Side-chain changes in a nanobody against a bacterial SCP2 domain-containing protein

The site on this bacterial SCP2 domain-containing protein posed a problem of mixed chemistry: a binder had to cover a mostly helical surface rich in methionine, leucine and aromatic residues while satisfying the polar groups among them. All structures and binding effects were computed, not measured, and may be mistaken.

Target sequence: MAVDIQKLFNEEVPSKIAKNPDGAKAIGGKYQFDITGEGGGQWFLDLNAASAQAGNPGGADVTITISSTDFQKLYENPQANGMQLYFAGKLKFVGNQMLAMKLNKLFEL

Starting nanobody: EVQLVESGGGLVQTGDSLRLSCAASGSDVSGALLAWFRQAPGKQRELVARVDSRGRTEYADFAKVRFTISRDTAKQTVYLQMSSLRPEDTAVYYCAVEVVFGTYWGQGTQVTVSS

Here is the predicted structure of the unmutated complex.
């Protein structure tokens, strides 16, 4: 329980985008996060519009799917755990994977 | 767990064509970015091209005209078709699987282009 997923997506990510809307637009793309299981949820980021919202309005360029438990592992150490989760089928990217490569920039805002 | 095995390198003449192959095993890479990088002696490893699961591509400027990346998802294989080869293309060519959090590398295959 190293990260509060609800707080991260409902408060921290929108705040980062609001503090640097030009940075968000430079990343660009429409991202759907589907975090399954206890403490998870759905979030949609439209970085072209520098906006974030809960839910799944449709129209994402890439969808990222992971369980809440596995998201904790990913967040704790993305470099050590990300590839393992990916190859185990626990972290999934569907759609434009070139855009998915830009996600690390989002969390660096 | 994932193994990337490159093949098709060798010694060729200026102006020749060469096709590199990279087979992935041990893990399913069908949903990943696959890429070719190269490293000339004394140089940093540099991107040549990448391709996603839908076939979208990105090329380094030097590669845009002369090189073509492609993949066969059913065979878990990525290819680099190189044409009009020049001595400056001499390098070890590495296959890679790229995910946002890291890159897995093959062992590399030597390409040498003589005049």
């Amino acid at each position: 329980m190293a990260v509060d997923i609800q707080k991260l997506f409902n408060e921290e990510v929108p705040s980062k985008i609001a503090k640097n809307p030009d940075g968000a637009k430079a990343i660009g793309g429409k991202y759907q996060f589907d975090i399954t299981g206890e403490g998870g949820g759905q979030w949609f980021l439209d970085l072209n519009a520098a906006s974030a919202q809960a839910g799944n309005p449709g129209g994402a360029d890439v969808t990222i799917t992971i369980s809440s438990t596995d998201f904790q592992k990913l967040y704790e150490n993305p470099q050590a755990n990300g590839m393992q989760l990916y190859f185990a089928g626990k972290l999934k990217f569907v759609g434009n994977q070139m855009l998915a490569m830009k996600l690390n920039k989002l969390f660096e805002l | 767990e994932v193994q990337l095995v490159e093949s098709g390198g060798g010694l060729v003449q200026t102006g020749d064509s060469l096709r590199l192959s990279c087979a992935a095993s041990g893990s399913d890479v069908s949903g990943a970015l696959l890429a070719w990088f190269r490293q000339a002696p004394g140089k940093q490893r540099e991107l040549v091209a990448r391709v996603d699961s839908r076939g979208r591509t990105e090329y380094a400027d030097f590669a845009k005209v002369r090189f073509t990346i492609s993949r066969d998802t059913a065979k878990q294989t990525v290819y680099l078709q190189m044409s009009s080869l020049r001595p400056e293309d001499t390098a070890v060519y590495y296959c890679a699987v790229e995910v946002v959090f890291g890159t897995y590398w093959g062992q590399g295959t030597q390409v040498t282009v003589s005049s």

Numbering ran sequentially along each chain, without an antibody scheme. Each candidate made two changes to the parent sequence, the best binder up to that point.

The first candidate combined V99L and T103R in the CDR3 loop. V99 had packed against target M83 and Y86, while T103 grazed M83. This binder was predicted to grip the target far better, and both changes were kept. L99 also reached target F93, whereas R103 stayed marginal. Binder S27 gained a hydrogen bond to the target F87 backbone, and binder F101 met M83. Leucine may have filled the hydrophobic space more fully, although its effect was not isolated.

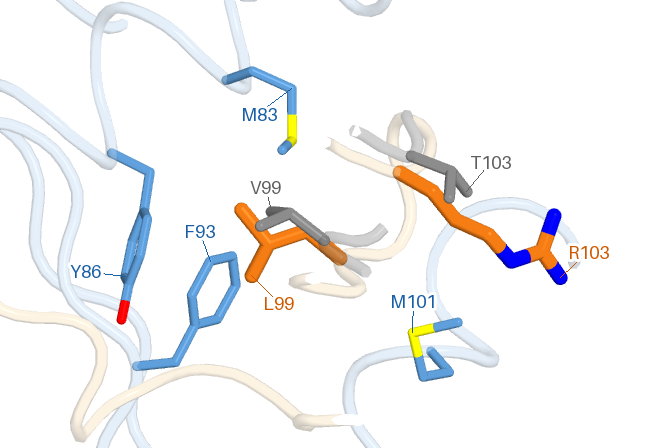
V99L and T103R near target M83, Y86 and F93, with old side chains gray, new ones orange and target residues blue. In every panel, a dashed line is a polar contact in that particular model; the text follows the consensus of the predictions, so the two can differ.

The next candidate paired T57A in CDR2 with V100Y in CDR3. T57 had brushed target M98, and V100 lay against M101 and N104. In this model, the pair appeared to improve binding, and it entered the parent sequence. A57 remained peripheral, while Y100 added target F93 and L103 and a backbone hydrogen bond to N104. The ring probably covered nonpolar surface beyond valine's reach.

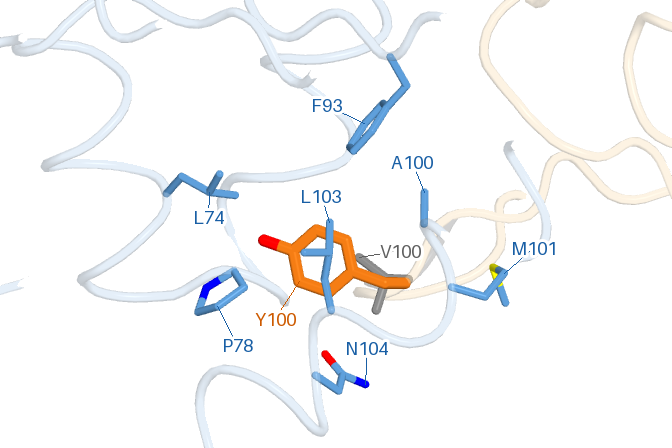
V100Y near target F93, M101, L103 and N104.

D52E and F101Y altered a CDR2 contact with target Q97 and a CDR3 ring lodged among target L74, P78, G82, M83 and L91. The computed interaction was greatly weakened. E52 added target M98, and Y101 kept the ring's contacts while hydrogen-bonding to the G82 backbone. That bond may not have repaid the cost of burying a hydroxyl.

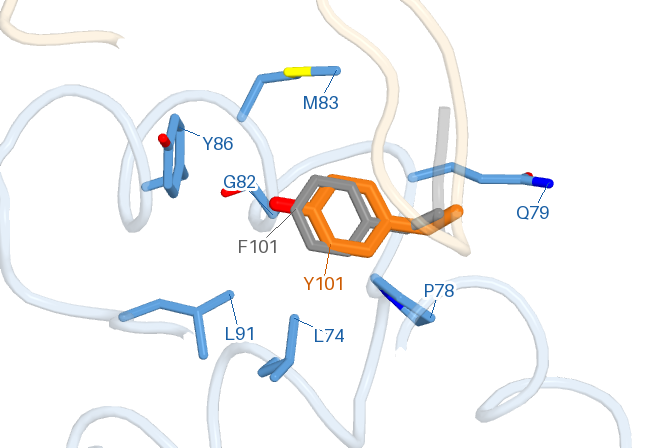
F101Y near target L74, P78, G82 and L91.

E58F and L99I replaced a CDR2 glutamate resting on target M98 and the leucine touching M83, Y86 and F93. The binder showed a large loss in predicted affinity. F58 retained M98, but I99 traded F93 for G82, and binder S27 and S30 lost hydrogen bonds. Branching nearer the backbone may have suited position 99 poorly.

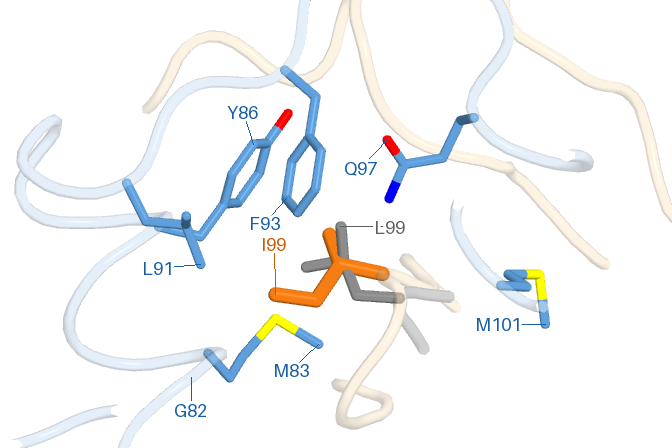
L99I near target G82, M83, Y86 and F93.

G31R and A32R changed CDR1 residues whose backbones hydrogen-bonded to target Y86, against which A32 also packed. Modelled engagement faded sharply. No reliable binding orientation emerged, possibly because arginines could not fit where the loop approached so closely.

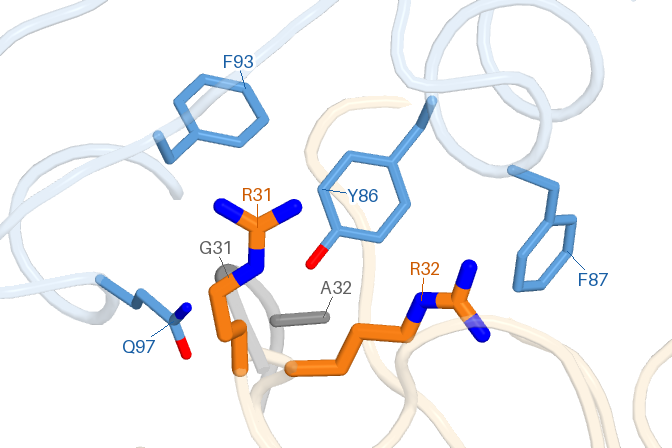
G31R and A32R near target Y86, F87 and Q97.

L33V, at a CDR1 residue touching target Q97, M98 and M101, accompanied F101Y in the pocket around target P78. Per the model, binding moved steeply downward. V33 kept its partners, while Y101 again bonded to the G82 backbone but lost L74. Binder S30 and Y100 lost backbone hydrogen bonds. The buried hydroxyl was again a plausible cause.

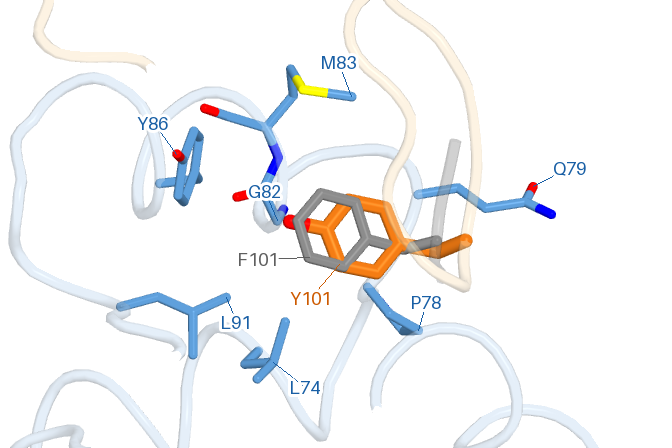
F101Y near target L74, P78, G82 and M83.

D52N and F101K replaced the aspartate against target Q97 and the same pocket ring. This binder was predicted to grip far worse and could not be placed with confidence. Burying lysine's charge among nonpolar residues was probably costly.

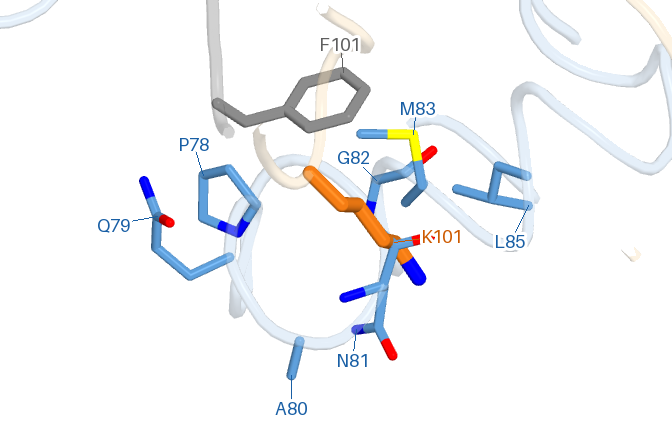
F101K laid onto the parent's pose, near target P78, G82 and M83.

S27Y was combined with L99I. In CDR1, S27 had touched target F87 and bonded to its backbone, while L99 contacted M83, Y86 and F93. The pair appeared to leave the modelled binder much worse at binding. Y27 packed against Y86 and F87 and bonded to the Y86 backbone instead, and binder G31 lost its bond to Y86. Since I99 retained F93 here, disturbance of CDR1 may have contributed.

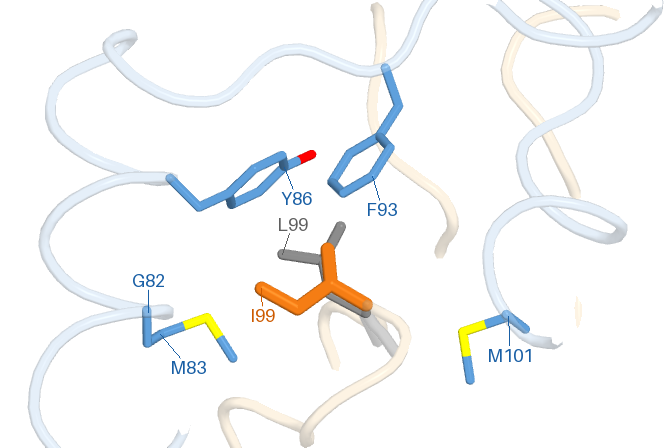
L99I near target M83, Y86 and F93.

R54Y and R56T replaced two CDR2 arginines. R54 had no stable contact, and R56 skimmed target N96 and M98. The predicted interaction was strengthened, and both changes were carried forward. Y54 only grazed target G95 and Q97, and T56 grazed M98, so the contacts did not explain the gain.

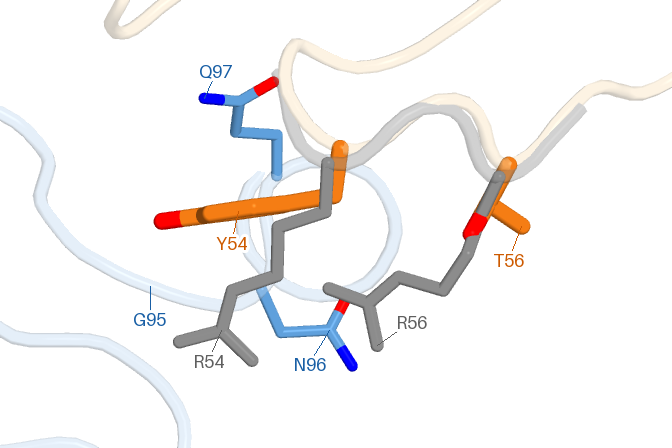
R54Y and R56T near target G95, N96 and Q97.

S27F and F101L changed the serine bonded to target F87 and the pocket ring, which by now also touched target F93. Expected affinity fell far below that of the parent sequence. F27 lay against Y86 and F87 without the hydrogen bond, and L101 retained only P78 and G82. Leucine probably underfilled the pocket.

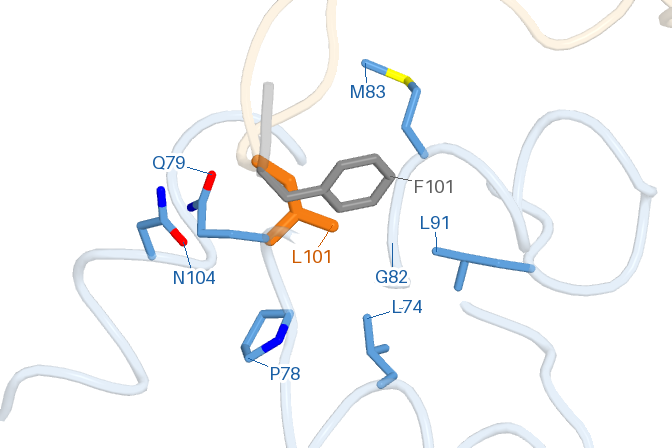
F101L near target L74, P78, G82 and L91.

A57M, at a residue skimming target M98, was paired with F101H in the same pocket. Predicted engagement dropped markedly. M57 stayed peripheral. H101 bonded to the target P78 and M83 backbones but lost L74, L91 and F93, suggesting that polar bonds could not replace hydrophobic packing there.

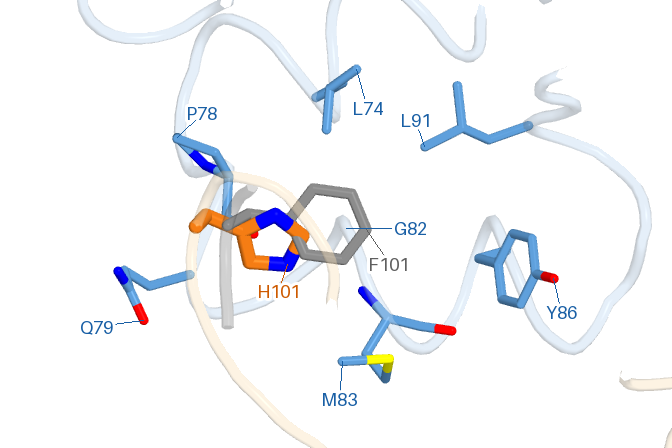
F101H near target P78, Q79, G82 and M83.

D28Y and V29P altered CDR1, where both original residues lightly touched target Y86 and V29 also brushed F87. Computed binding moved far downward, and no dependable pose was found. Proline may have distorted the loop, although the tyrosine could also have interfered.

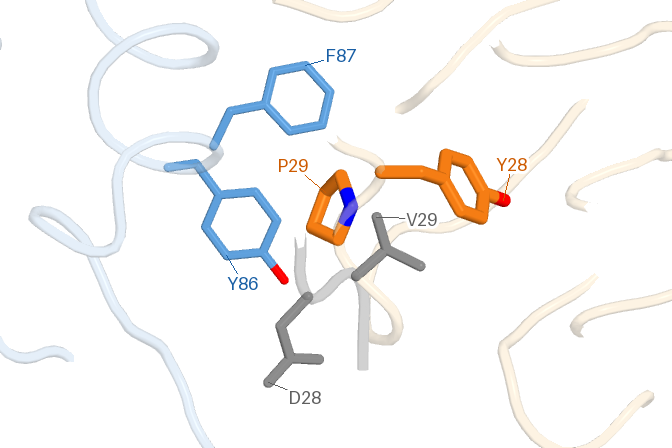
D28Y and V29P near target Y86 and F87.

R50L and R103M removed a CDR2 arginine packed against target M98 and a CDR3 arginine grazing M83. This binder was expected to hold the target far less well. Its placement was uncertain, leaving no contacts to explain the loss.

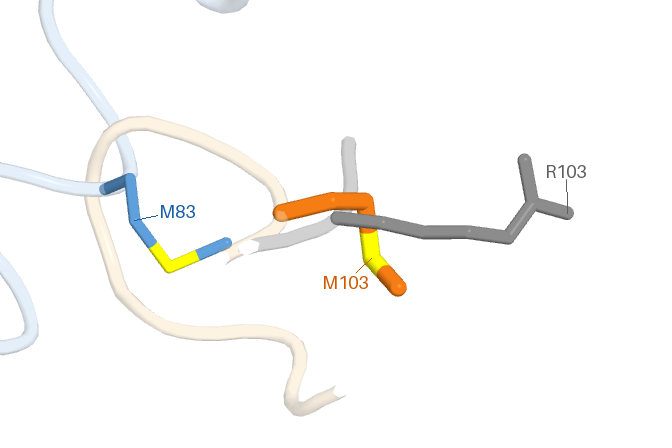
R103M laid onto the parent's pose, near target M83.

L33Y and D52E enlarged two residues touching target Q97, with L33 also meeting M98 and M101. In this model, the binder appeared much poorer at binding. Both positions kept their partners, but binder R50 and E58 lost M98, perhaps because the larger side chains crowded that patch.

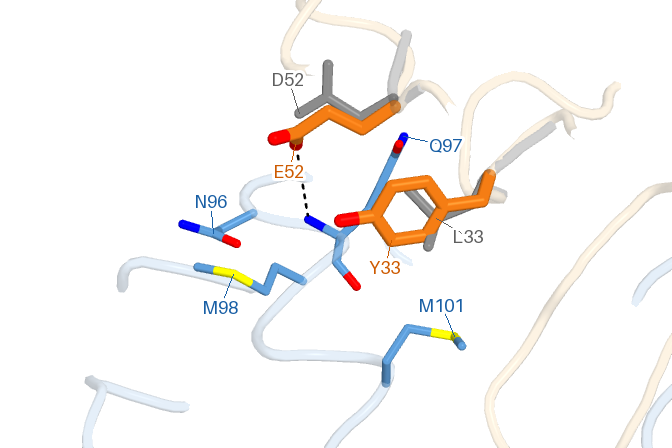
L33Y and D52E near target Q97, M98 and M101.

S27W and A32L replaced small CDR1 residues hydrogen-bonded to target F87 and Y86, respectively. The predicted interaction was severely weakened, and the complex had no trustworthy arrangement. Added bulk may have kept the loop from seating.

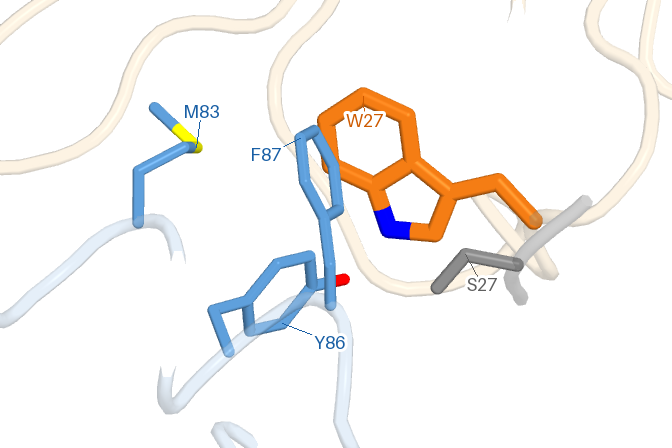
S27W laid onto the parent's pose, near target M83, Y86 and F87.

A32P and T56V changed the alanine bonded to target Y86 and the threonine brushing M98. A large loss in computed affinity followed. V56 stayed marginal, and P32 still touched Y86, but binder positions 30, 31, 32 and 53 lost backbone hydrogen bonds. Proline, which is rigid and lacks an amide hydrogen, probably disrupted this network.

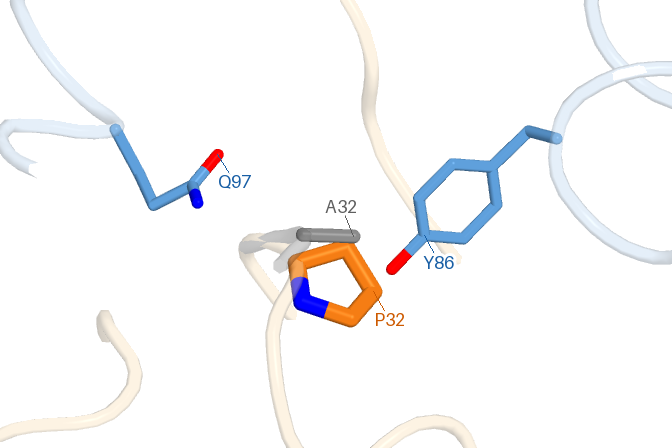
A32P near target Y86 and Q97.

L99S and Y100V shrank residues that together covered target M83, Y86, F93, M101, L103 and N104. Modelled engagement declined greatly. S99 kept only Y86, and V100 only M101 and N104, while binder S27 and S30 lost hydrogen bonds. Reduced hydrophobic coverage was the likely cause.

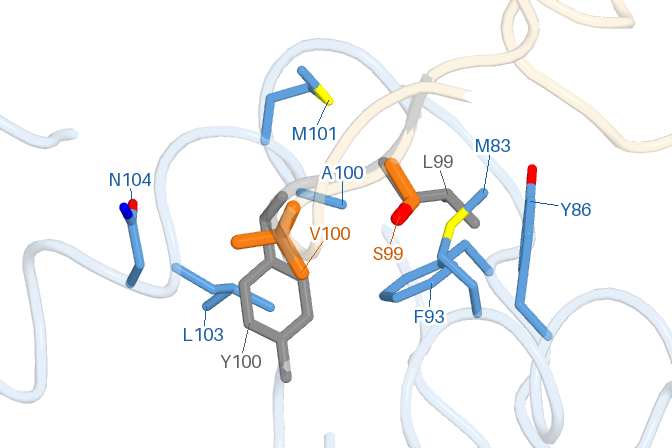
L99S and Y100V near target Y86, F93, M101 and L103.

The best design carried R54Y, R56T, T57A, V99L, V100Y and T103R, and was predicted to bind far better than the starting nanobody, with a confidently modelled interface.

Final sequence: EVQLVESGGGLVQTGDSLRLSCAASGSDVSGALLAWFRQAPGKQRELVARVDSYGTAEYADFAKVRFTISRDTAKQTVYLQMSSLRPEDTAVYYCAVELYFGRYWGQGTQVTVSS

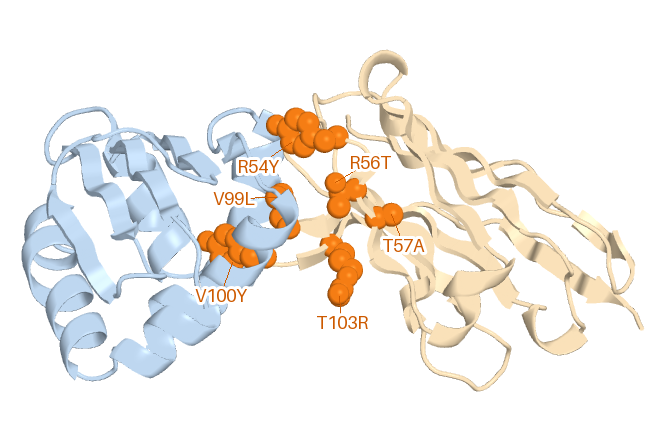
The final complex, with the target pale blue, the binder pale orange and side chains differing from the start as orange spheres.

Overall, the predictions favored a hydrophobic CDR3, although paired changes left individual contributions uncertain. Binder position 99 was best served by leucine against target M83, Y86 and F93, and position 100 by tyrosine spanning target F93, M101, L103 and N104. Position 101 favored phenylalanine in the pocket lined by target L74, P78 and L91. Around this core, the preferred binder kept small S27, G31 and A32 hydrogen-bonded to target Y86 and F87, S30 and S53 bonded to target Q97, and L33, R50, D52 and E58 against target Q97 and M98. Peripheral binder positions 54, 56 and 57 accepted change. The predictions argued against polar, charged or smaller residues at binder position 101, isoleucine or serine at 99, glutamate at 52, and added bulk or proline in CDR1.